The target was a transmembrane 9 superfamily member from Pentapetalae.

Target sequence: MREPQMCNIMCRVILDKKIAKEIKRKIDDDYRVNMILDNLPLVVPVRRMDQESSFLYQHGYLVGLKGIYAGSKDEKYFINNHLAFTVKYHKDLQTDSARIVGFEVKPFSVKHEYEGTWNDKTRLTTCDPHAKRTVTNSESPQEVEDKKEIIFTYDVEFETVT

Starting binder sequence: LIITLKADGKSAEIDADEIFKTKSAKEAVKLLKKKSKGLRIEFDSDSDKNGKSFKVIAYPYDKKGNQKQPYLFYIEN

Co-folded model of the target and the binder:
Amino acid sequence: MREPQMCNIMCRVILDKKIAKEIKRKIDDDYRVNMILDNLPLVVPVRRMDQESSFLYQHGYLVGLKGIYAGSKDEKYFINNHLAFTVKYHKDLQTDSARIVGFEVKPFSVKHEYEGTWNDKTRLTTCDPHAKRTVTNSESPQEVEDKKEIIFTYDVEFETVT
Amino acid sequence: LIITLKADGKSAEIDADEIFKTKSAKEAVKLLKKKSKGLRIEFDSDSDKNGKSFKVIAYPYDKKGNQKQPYLFYIEN
Repeated sequence: MREPQMCNIMCRVILDKKIAKEIKRKIDDDYRVNMILDNLPLVVPVRRMDQESSFLYQHGYLVGLKGIYAGSKDEKYFINNHLAFTVKYHKDLQTDSARIVGFEVKPFSVKHEYEGTWNDKTRLTTCDPHAKRTVTNSESPQEVEDKKEIIFTYDVEFETVT
Repeated sequence: LIITLKADGKSAEIDADEIFKTKSAKEAVKLLKKKSKGLRIEFDSDSDKNGKSFKVIAYPYDKKGNQKQPYLFYIEN
């Protein structure tokens, strides 16, 4: 399946106090989620601070991060609930064959929005393939607290490397 | 509320209210860079279409160039 995919809904969870506390603890511990595709580990490309135009690759993505809203009296926890995957492949033009050579992700925290009540046909306004809209960094982040609704989504993009 | 940004064993204290008074992601990044001068921190930002809400993420680095736990500021005007 080498077709791009946009805004697939993985699952919907409504947190309770116990799960919210556990997620916050994992964020405090810098917990990273690892995945493997075709024997390739999931990596997050990050900019190197003291290097010319290069990326460092971290294994796994951080489950979340700490931060603050305008008007908050305390720090908040945010979960990375959207994953933008890039699958890199090499195509041999002589044989028309391809091999997967990279498995990358950019994580996002997004408070997903939708109209009406949730059902199995609900479309998100924050991530809608029919509107060609995916998650950006400008979206409101998804806070981790008791009773919060978290919707997990992902994109898949394929990129040739020569 | 006072936020502490740490990078490579150094720290800077940031008054979050000063950041929340900024009117754009560009202004917020400029202020954060000034208050964290000398620290190994990269900032990334984005804003909505009208620039009324924006996000700034602080990415601290260690001496080896490894990125450490990021910190998020979200401003909604």

All structures and effects on binding were computed, not measured, and these predictions may be mistaken.

## Candidate 1

Swapping binder leucine 39 to histidine and serine 47 to glutamate left the modelled interface about as good as before. The old and new residues alike only grazed the target, position 39 at Met49 and position 47 at Ser138, which probably limited their influence. The starting binder remained the parent sequence.

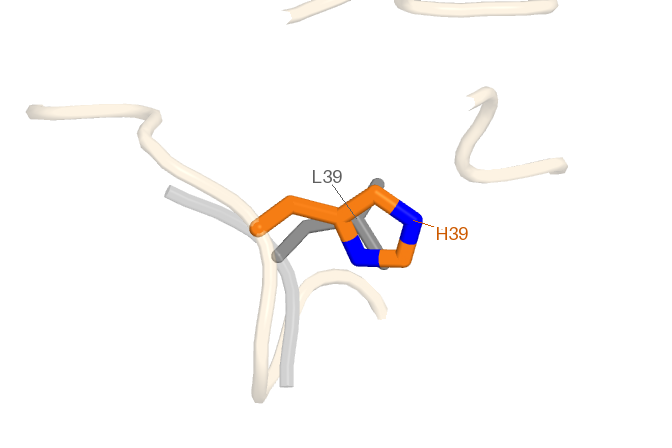
Leucine 39 to histidine, with the old side chain gray and the new one orange; target residues, blue in close-ups, were too distant to be drawn here. These views use one predicted model apiece and draw its polar contacts as dashes; only those that persist from model to model count as bonds in the text.

## Candidate 2

Tyrosine 71 to glutamine and phenylalanine 73 to lysine, both in the binder's fifth strand, produced a large predicted loss. Tyr71 had rested against target Lys66, Gly67 and Glu75 and hydrogen-bonded to Glu75, whereas Gln71 made no lasting contact. Phe73 had covered target Ile68, but Lys73 only brushed Lys66 and Gly67. Flexible polar side chains apparently could not replace the aromatic surfaces, although the share of each swap was unknown.

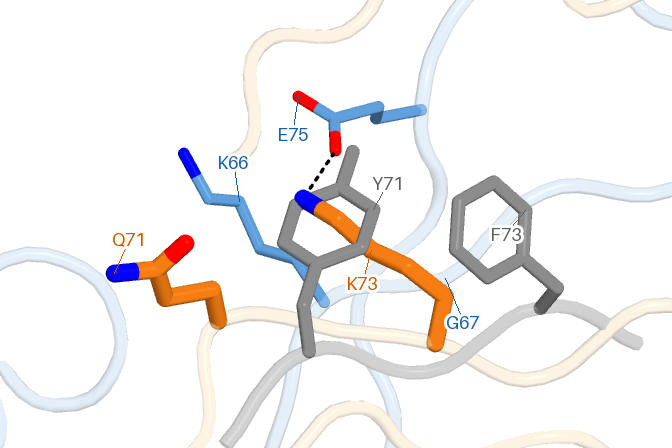
Tyrosine 71 to glutamine and phenylalanine 73 to lysine near target Lys66, Gly67 and Glu75, with the old binder laid onto the new pose.

## Candidate 3

With glutamate 42 to isoleucine, in the binder's third strand, the modelled interface improved. Glu42 had contacted target Met49, while Ile42 lay against both Met49 and Arg47. A branched hydrocarbon plausibly suited the methionine and the nonpolar stem of the arginine, enough to outweigh a lost salt bridge between binder Arg40 and target Asp50. This candidate became the parent sequence.

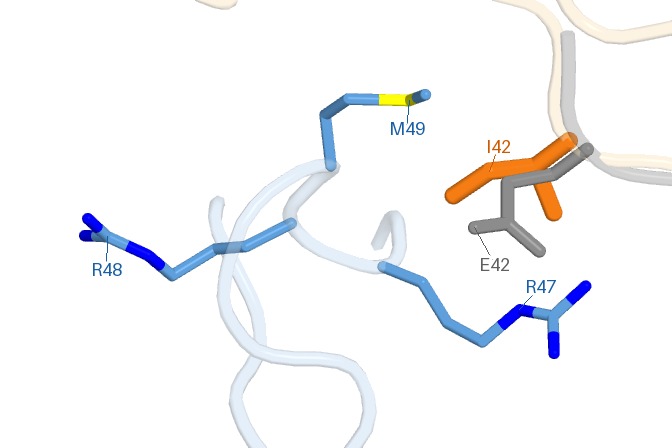
Glutamate 42 to isoleucine beside target Arg47, Arg48 and Met49.

## Candidate 4

Isoleucine 42 to aspartate, combined with glutamine 69 to threonine, gave no clear predicted change and was not kept. Asp42 traded the isoleucine's contacts for a salt bridge with target Arg47. In the loop before the fifth strand, Gln69 had touched target Asp30 and hydrogen-bonded to the Gly64 backbone. Thr69 instead hydrogen-bonded to target Asp30 and the Ile27 backbone and leaned on Leu65, while binder Pro70 gained a backbone hydrogen bond with target Lys66.

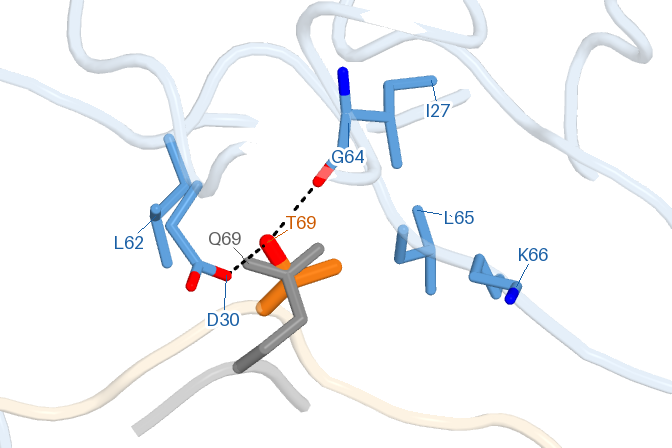
Glutamine 69 to threonine among target Ile27, Asp30, Gly64 and Leu65.

## Candidate 5

On its own, isoleucine 42 to aspartate brought a predicted loss. The salt bridge with target Arg47 formed again, but seemed a poor exchange for nonpolar contact with Arg47 and Met49, perhaps because charged groups must shed water to pair. Since candidate 4 differed only by Thr69, the threonine had apparently offset this cost there.

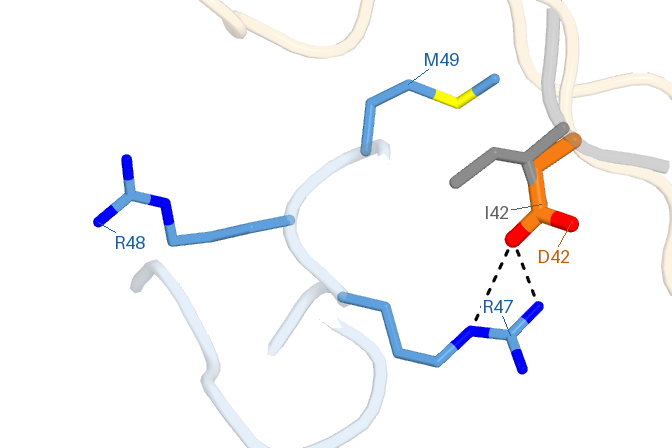
Isoleucine 42 to aspartate beside target Arg47, Arg48 and Met49.

## Candidate 6

Asparagine 66 to glutamine and leucine 72 to arginine were together predicted to be neutral. In the binder loop, Gln66 hydrogen-bonded to target Gln58, where Asn66 had lacked a stable partner. In the fifth strand, Arg72 kept the leucine's backbone hydrogen bonds with target Lys66 and Ile68 and its contact with Leu65, but let go of Phe78 and Pro141. Gains and losses may have cancelled, and the parent sequence was retained.

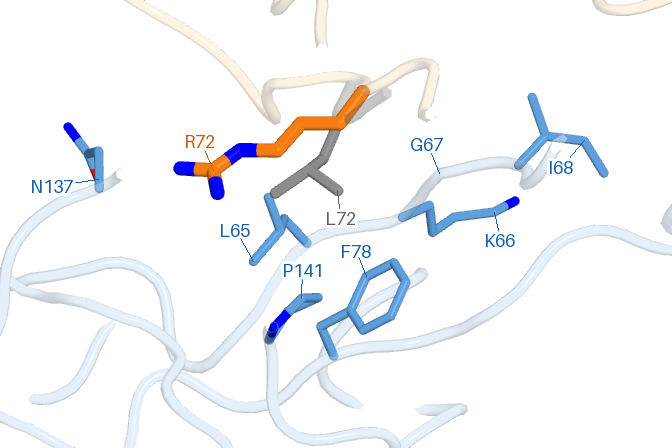
Leucine 72 to arginine with target Leu65, Lys66, Ile68, Phe78 and Pro141.

## Candidate 7

After leucine 1 to alanine and tyrosine 61 to asparagine, both in binder loops, the modelled interface was no better or worse. Leu1 had lain against target Ile68 and Asp74, while Ala1 only skimmed Ile68 and Lys73. Asn61 lost the tyrosine's contact with target Met49 and its hydrogen bond to the Arg47 backbone. New contacts, including binder Ala16 with target Ile68 and binder Ile57 with target Leu65, may have compensated. Neither swap was kept.

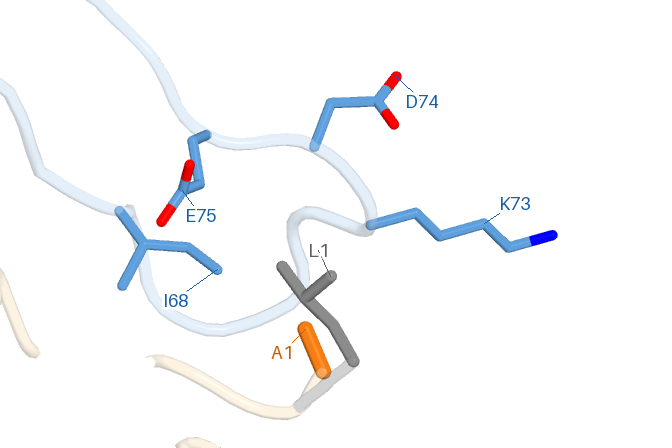
Leucine 1 to alanine near target Ile68, Lys73, Asp74 and Glu75.

## Candidate 8

Isoleucine 41 to threonine and isoleucine 75 to phenylalanine made little predicted difference and were set aside. Binder position 41 stayed at the fringe of target Met49, and Phe75 lost the isoleucine's faint contact with target Ala70. Both positions seemed peripheral. A salt bridge appeared between binder Asp44 and target Arg47 without evident benefit.

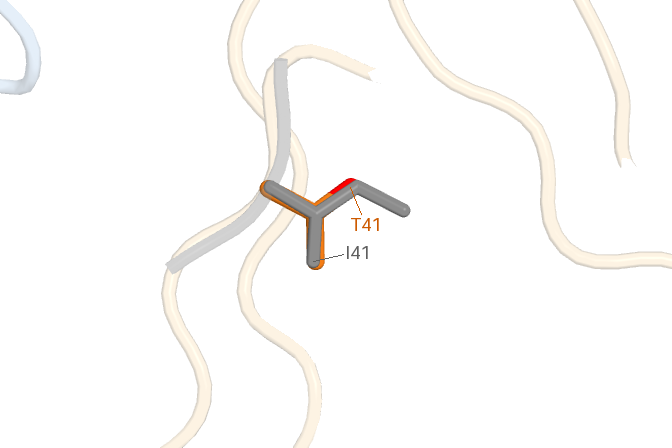
Isoleucine 41 to threonine, with no target residue near enough to draw.

## Candidate 9

When arginine 40 was swapped to tyrosine and glutamine 67 to aspartate, the modelled interface deteriorated sharply. Arg40 had touched target Met49, and Gln67 had met target Val46 while hydrogen-bonding through its backbone to Gln58. Neither new loop residue held a contact, and binder Ile42 and Tyr61 also came away from target Met49. Release of this patch was a likely cause, but could not be assigned to either swap.

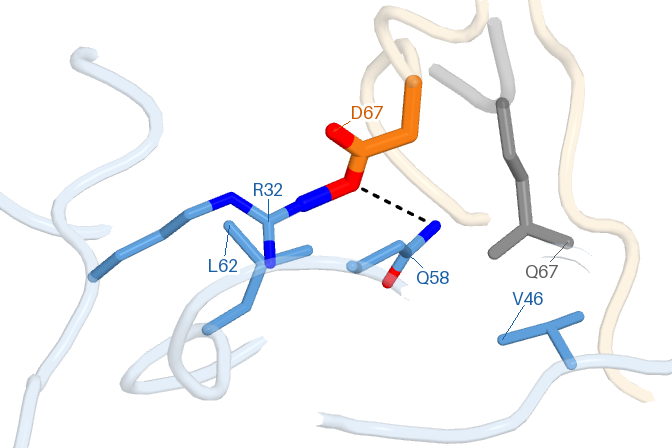
Glutamine 67 to aspartate near target Arg32, Val46, Gln58 and Leu62.

## Candidate 10

Serine 47 to asparagine, in the binder's third strand, yielded neither a predicted gain nor a loss. Like serine and glutamate before it, asparagine scarcely reached target Ser138, suggesting a position that tolerated varied polar side chains. The parent sequence stayed the same.

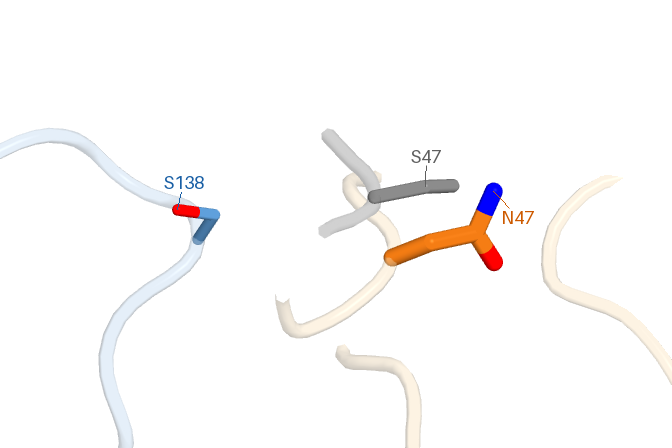
Serine 47 to asparagine next to target Ser138.

## Candidate 11

Tyrosine 61 to phenylalanine with tyrosine 74 to lysine led to a predicted loss. Phe61, lacking the hydroxyl, lost the hydrogen bond to the target Arg47 backbone and loosened from Met49. In the fifth strand, Lys74 preserved the backbone bonds with target Ile68 and Ala70 and the contact with Tyr69, but no longer reached Ser140 or Pro141. Because candidate 7 had tolerated the removal of Tyr61, the ring at 74 seemed the likelier cause, though it was not tested alone.

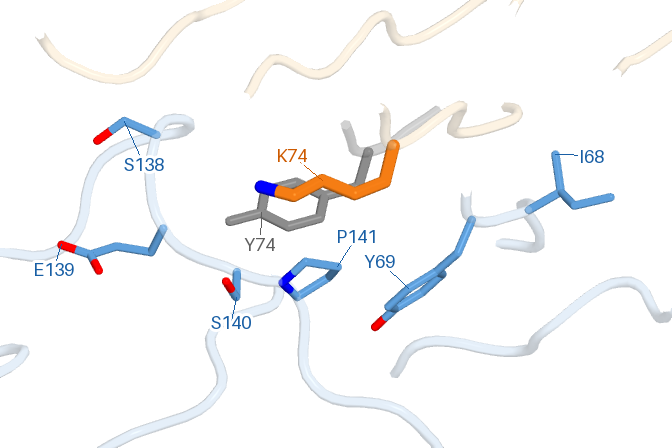
Tyrosine 74 to lysine with target Ile68, Tyr69, Ser140 and Pro141.

## Candidate 12

Swapping lysine 55 to phenylalanine and tyrosine 71 to alanine caused a large predicted loss. In the parent sequence, Lys55 of the fourth strand had hydrogen-bonded to the backbone of target Asn137, and Tyr71 had spanned target Lys66, Gly67 and Glu75. The altered binder could not be placed reliably, so no new contacts could be interpreted. As in candidate 2, removal of Tyr71 was a plausible contributor.

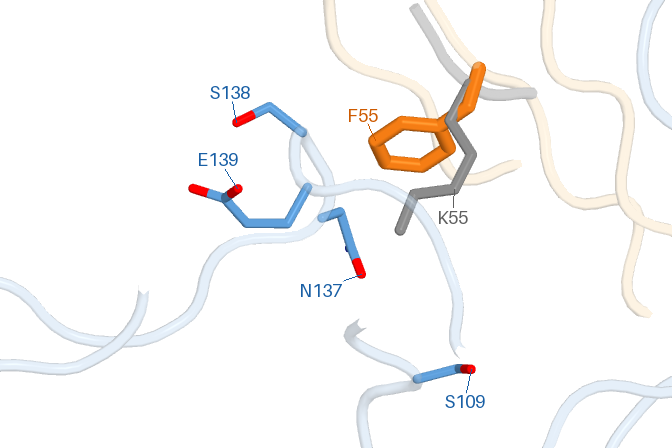
Lysine 55 to phenylalanine with target Ser109, Asn137, Ser138 and Glu139.

## Candidate 13

Aspartate 44 to threonine, in the binder's third strand, made the modelled interface deteriorate greatly. Asp44 had only grazed target Arg47, whereas Thr44 settled against target Val46. Meanwhile, binder Ile42 moved from target Arg47 and Met49 to Arg48, and binder Arg40 also left Met49. The damage may have come from this rearrangement more than from losing the aspartate's slight contact.

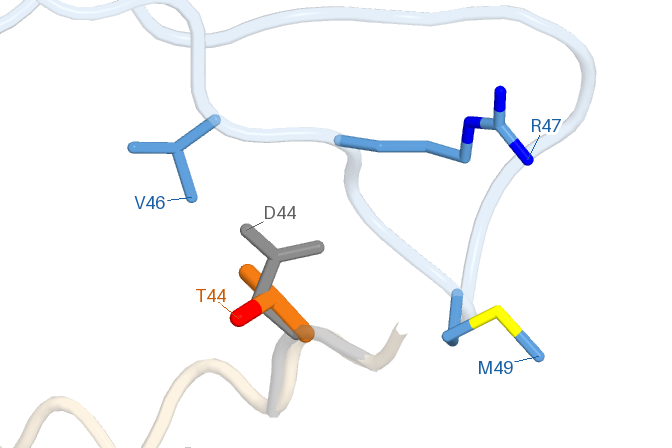
Aspartate 44 to threonine near target Val46, Arg47 and Met49, with the old binder laid onto the new pose.

## Candidate 14

Tyrosine 71 to arginine and tyrosine 74 to glutamine resulted in a large predicted loss. Arg71 formed a salt bridge with target Glu75 and still touched Lys66, but not Gly67. Gln74 retained the backbone bonds and the contacts with target Tyr69 and Pro141, losing only Ser140. These modest changes did not explain the size of the effect. Possibly the rigid rings offered a closer fit than flexible side chains touching the same partners.

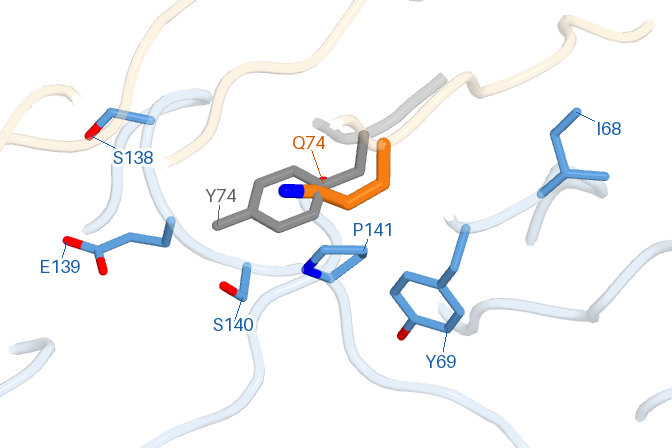
Tyrosine 74 to glutamine with target Ile68, Tyr69, Ser140 and Pro141.

## Candidate 15

With leucine 72 to phenylalanine, the modelled interface deteriorated. Phe72 kept the backbone bonds and the contacts with target Leu65, Phe78 and Pro141, and also pressed against Lys66 and Gly67. Elsewhere, binder Lys55 loosened from target Asn137. The contacts gave no clear explanation, though the broad ring may have fitted less comfortably than leucine or a flexible arginine.

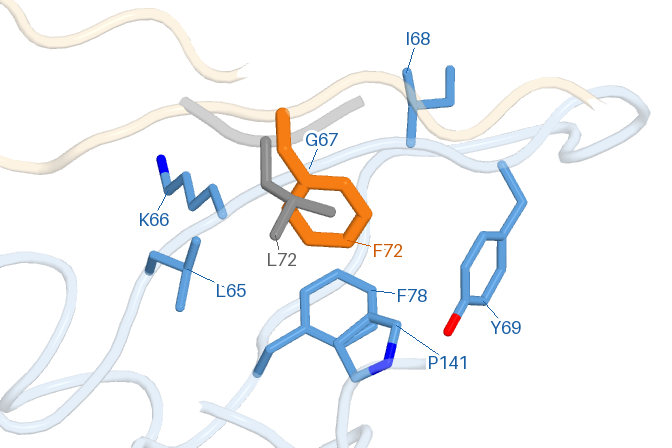
Leucine 72 to phenylalanine among target Leu65, Lys66, Gly67, Phe78 and Pro141.

## Candidate 16

Aspartate 44 to arginine, paired with serine 47 to asparagine, left predicted binding essentially level and was not adopted. Arg44 put a positive charge near target Arg47, while binder Asn47 remained marginal to target Ser138. A new salt bridge from binder Lys49 to target Glu139 may have balanced the repulsion. Tolerance of this reversal suggested that candidate 13 had not suffered simply from removing a negative charge.

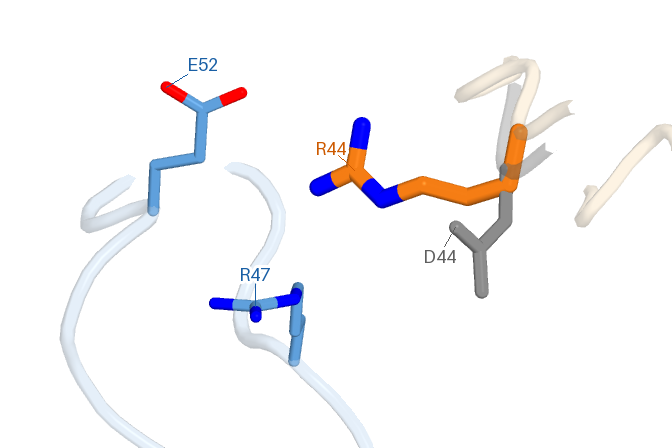
Aspartate 44 to arginine near target Arg47 and Glu52.

## Candidate 17

Glutamine 69 to threonine together with leucine 72 to arginine delivered a predicted gain, and both swaps entered the parent sequence. Thr69 again replaced the bond to target Gly64 with hydrogen bonds to Asp30 and the Ile27 backbone, and contacted Leu65. Binder Lys68 now met target Asp30, and binder Pro70 gained its backbone bond with target Lys66. Arg72 kept the strand pairing and the contact with target Leu65 while giving up Phe78 and Pro141.

A short side chain bearing both a hydroxyl and a methyl group probably suited this partly polar site. Candidates 4 and 5 pointed to Thr69 as helpful, but the contribution of Arg72 was never isolated.

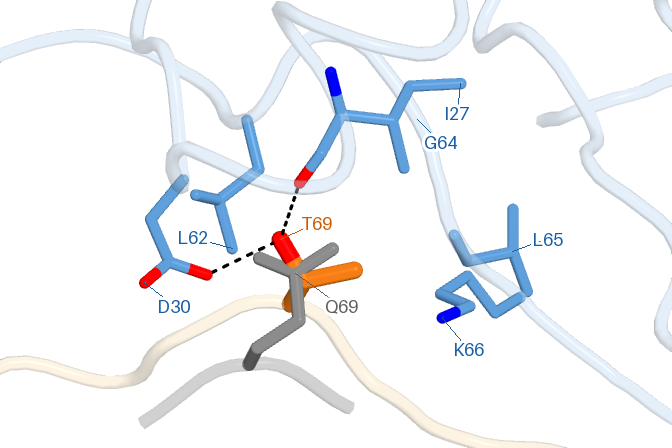
Glutamine 69 to threonine with target Ile27, Asp30, Leu65 and Lys66.

## Candidate 18

Lysine 55 to arginine and glutamine 67 to lysine gave a predicted loss against the new parent sequence. Arg55 kept the charge but lost the hydrogen bond to the target Asn137 backbone. Lys67 lay against target Val46 and Gln58, with its backbone bond shifted from Gln58 to Arg32. Binder Arg40 also left target Met49, and binder Tyr61 lost its bond to target Arg47. Either swap could have been responsible.

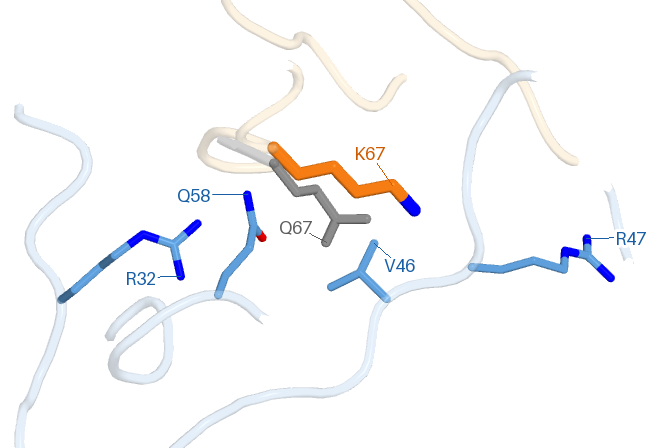
Glutamine 67 to lysine near target Arg32, Val46, Arg47 and Gln58.

## What the predictions favored

Candidate 17 was the best design overall, with a large predicted gain over the start. It carried glutamate 42 to isoleucine, glutamine 69 to threonine and leucine 72 to arginine.

Final binder sequence: LIITLKADGKSAEIDADEIFKTKSAKEAVKLLKKKSKGLRIIFDSDSDKNGKSFKVIAYPYDKKGNQKTPYRFYIEN

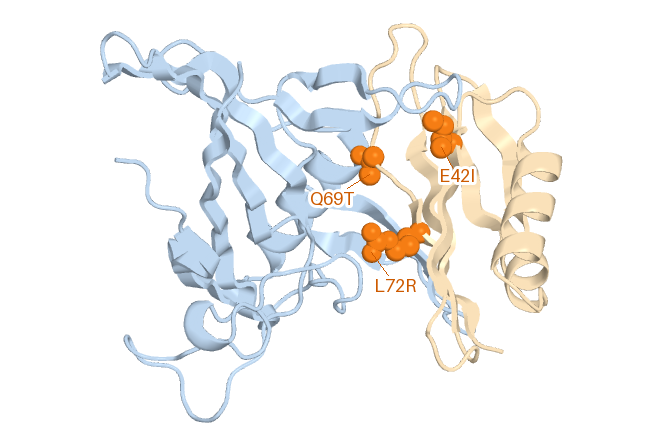
The final complex, with the target pale blue, the binder pale orange and the side chains that differ from the start as orange spheres.

The predictions favored a binder whose residues 70 to 74 paired, backbone to backbone, with target Lys66, Ile68 and Ala70. Aromatic side chains were preferred along this stretch: Tyr71 by target Glu75, Phe73 on target Ile68, and Tyr74 against target Tyr69, Phe78 and Pro141. Every candidate that removed one fared worse, although each carried two swaps. Binder position 72 accommodated leucine or arginine, while phenylalanine was disfavored.

Beyond that strand, the models preferred a small hydrogen-bonding threonine at binder position 69, facing target Ile27 and Asp30, and a nonpolar isoleucine at 42, which joined Arg40 and Tyr61 around target Met49. Paired swaps also argued, less directly, for keeping binder Lys55 and Gln67, whereas positions 39, 41, 47 and 75 seemed to matter little. The changes to avoid, as predicted, were an acidic residue at 42, threonine at 44, and replacement of the fifth strand's rings with small or flexible polar side chains, even where a new salt bridge formed.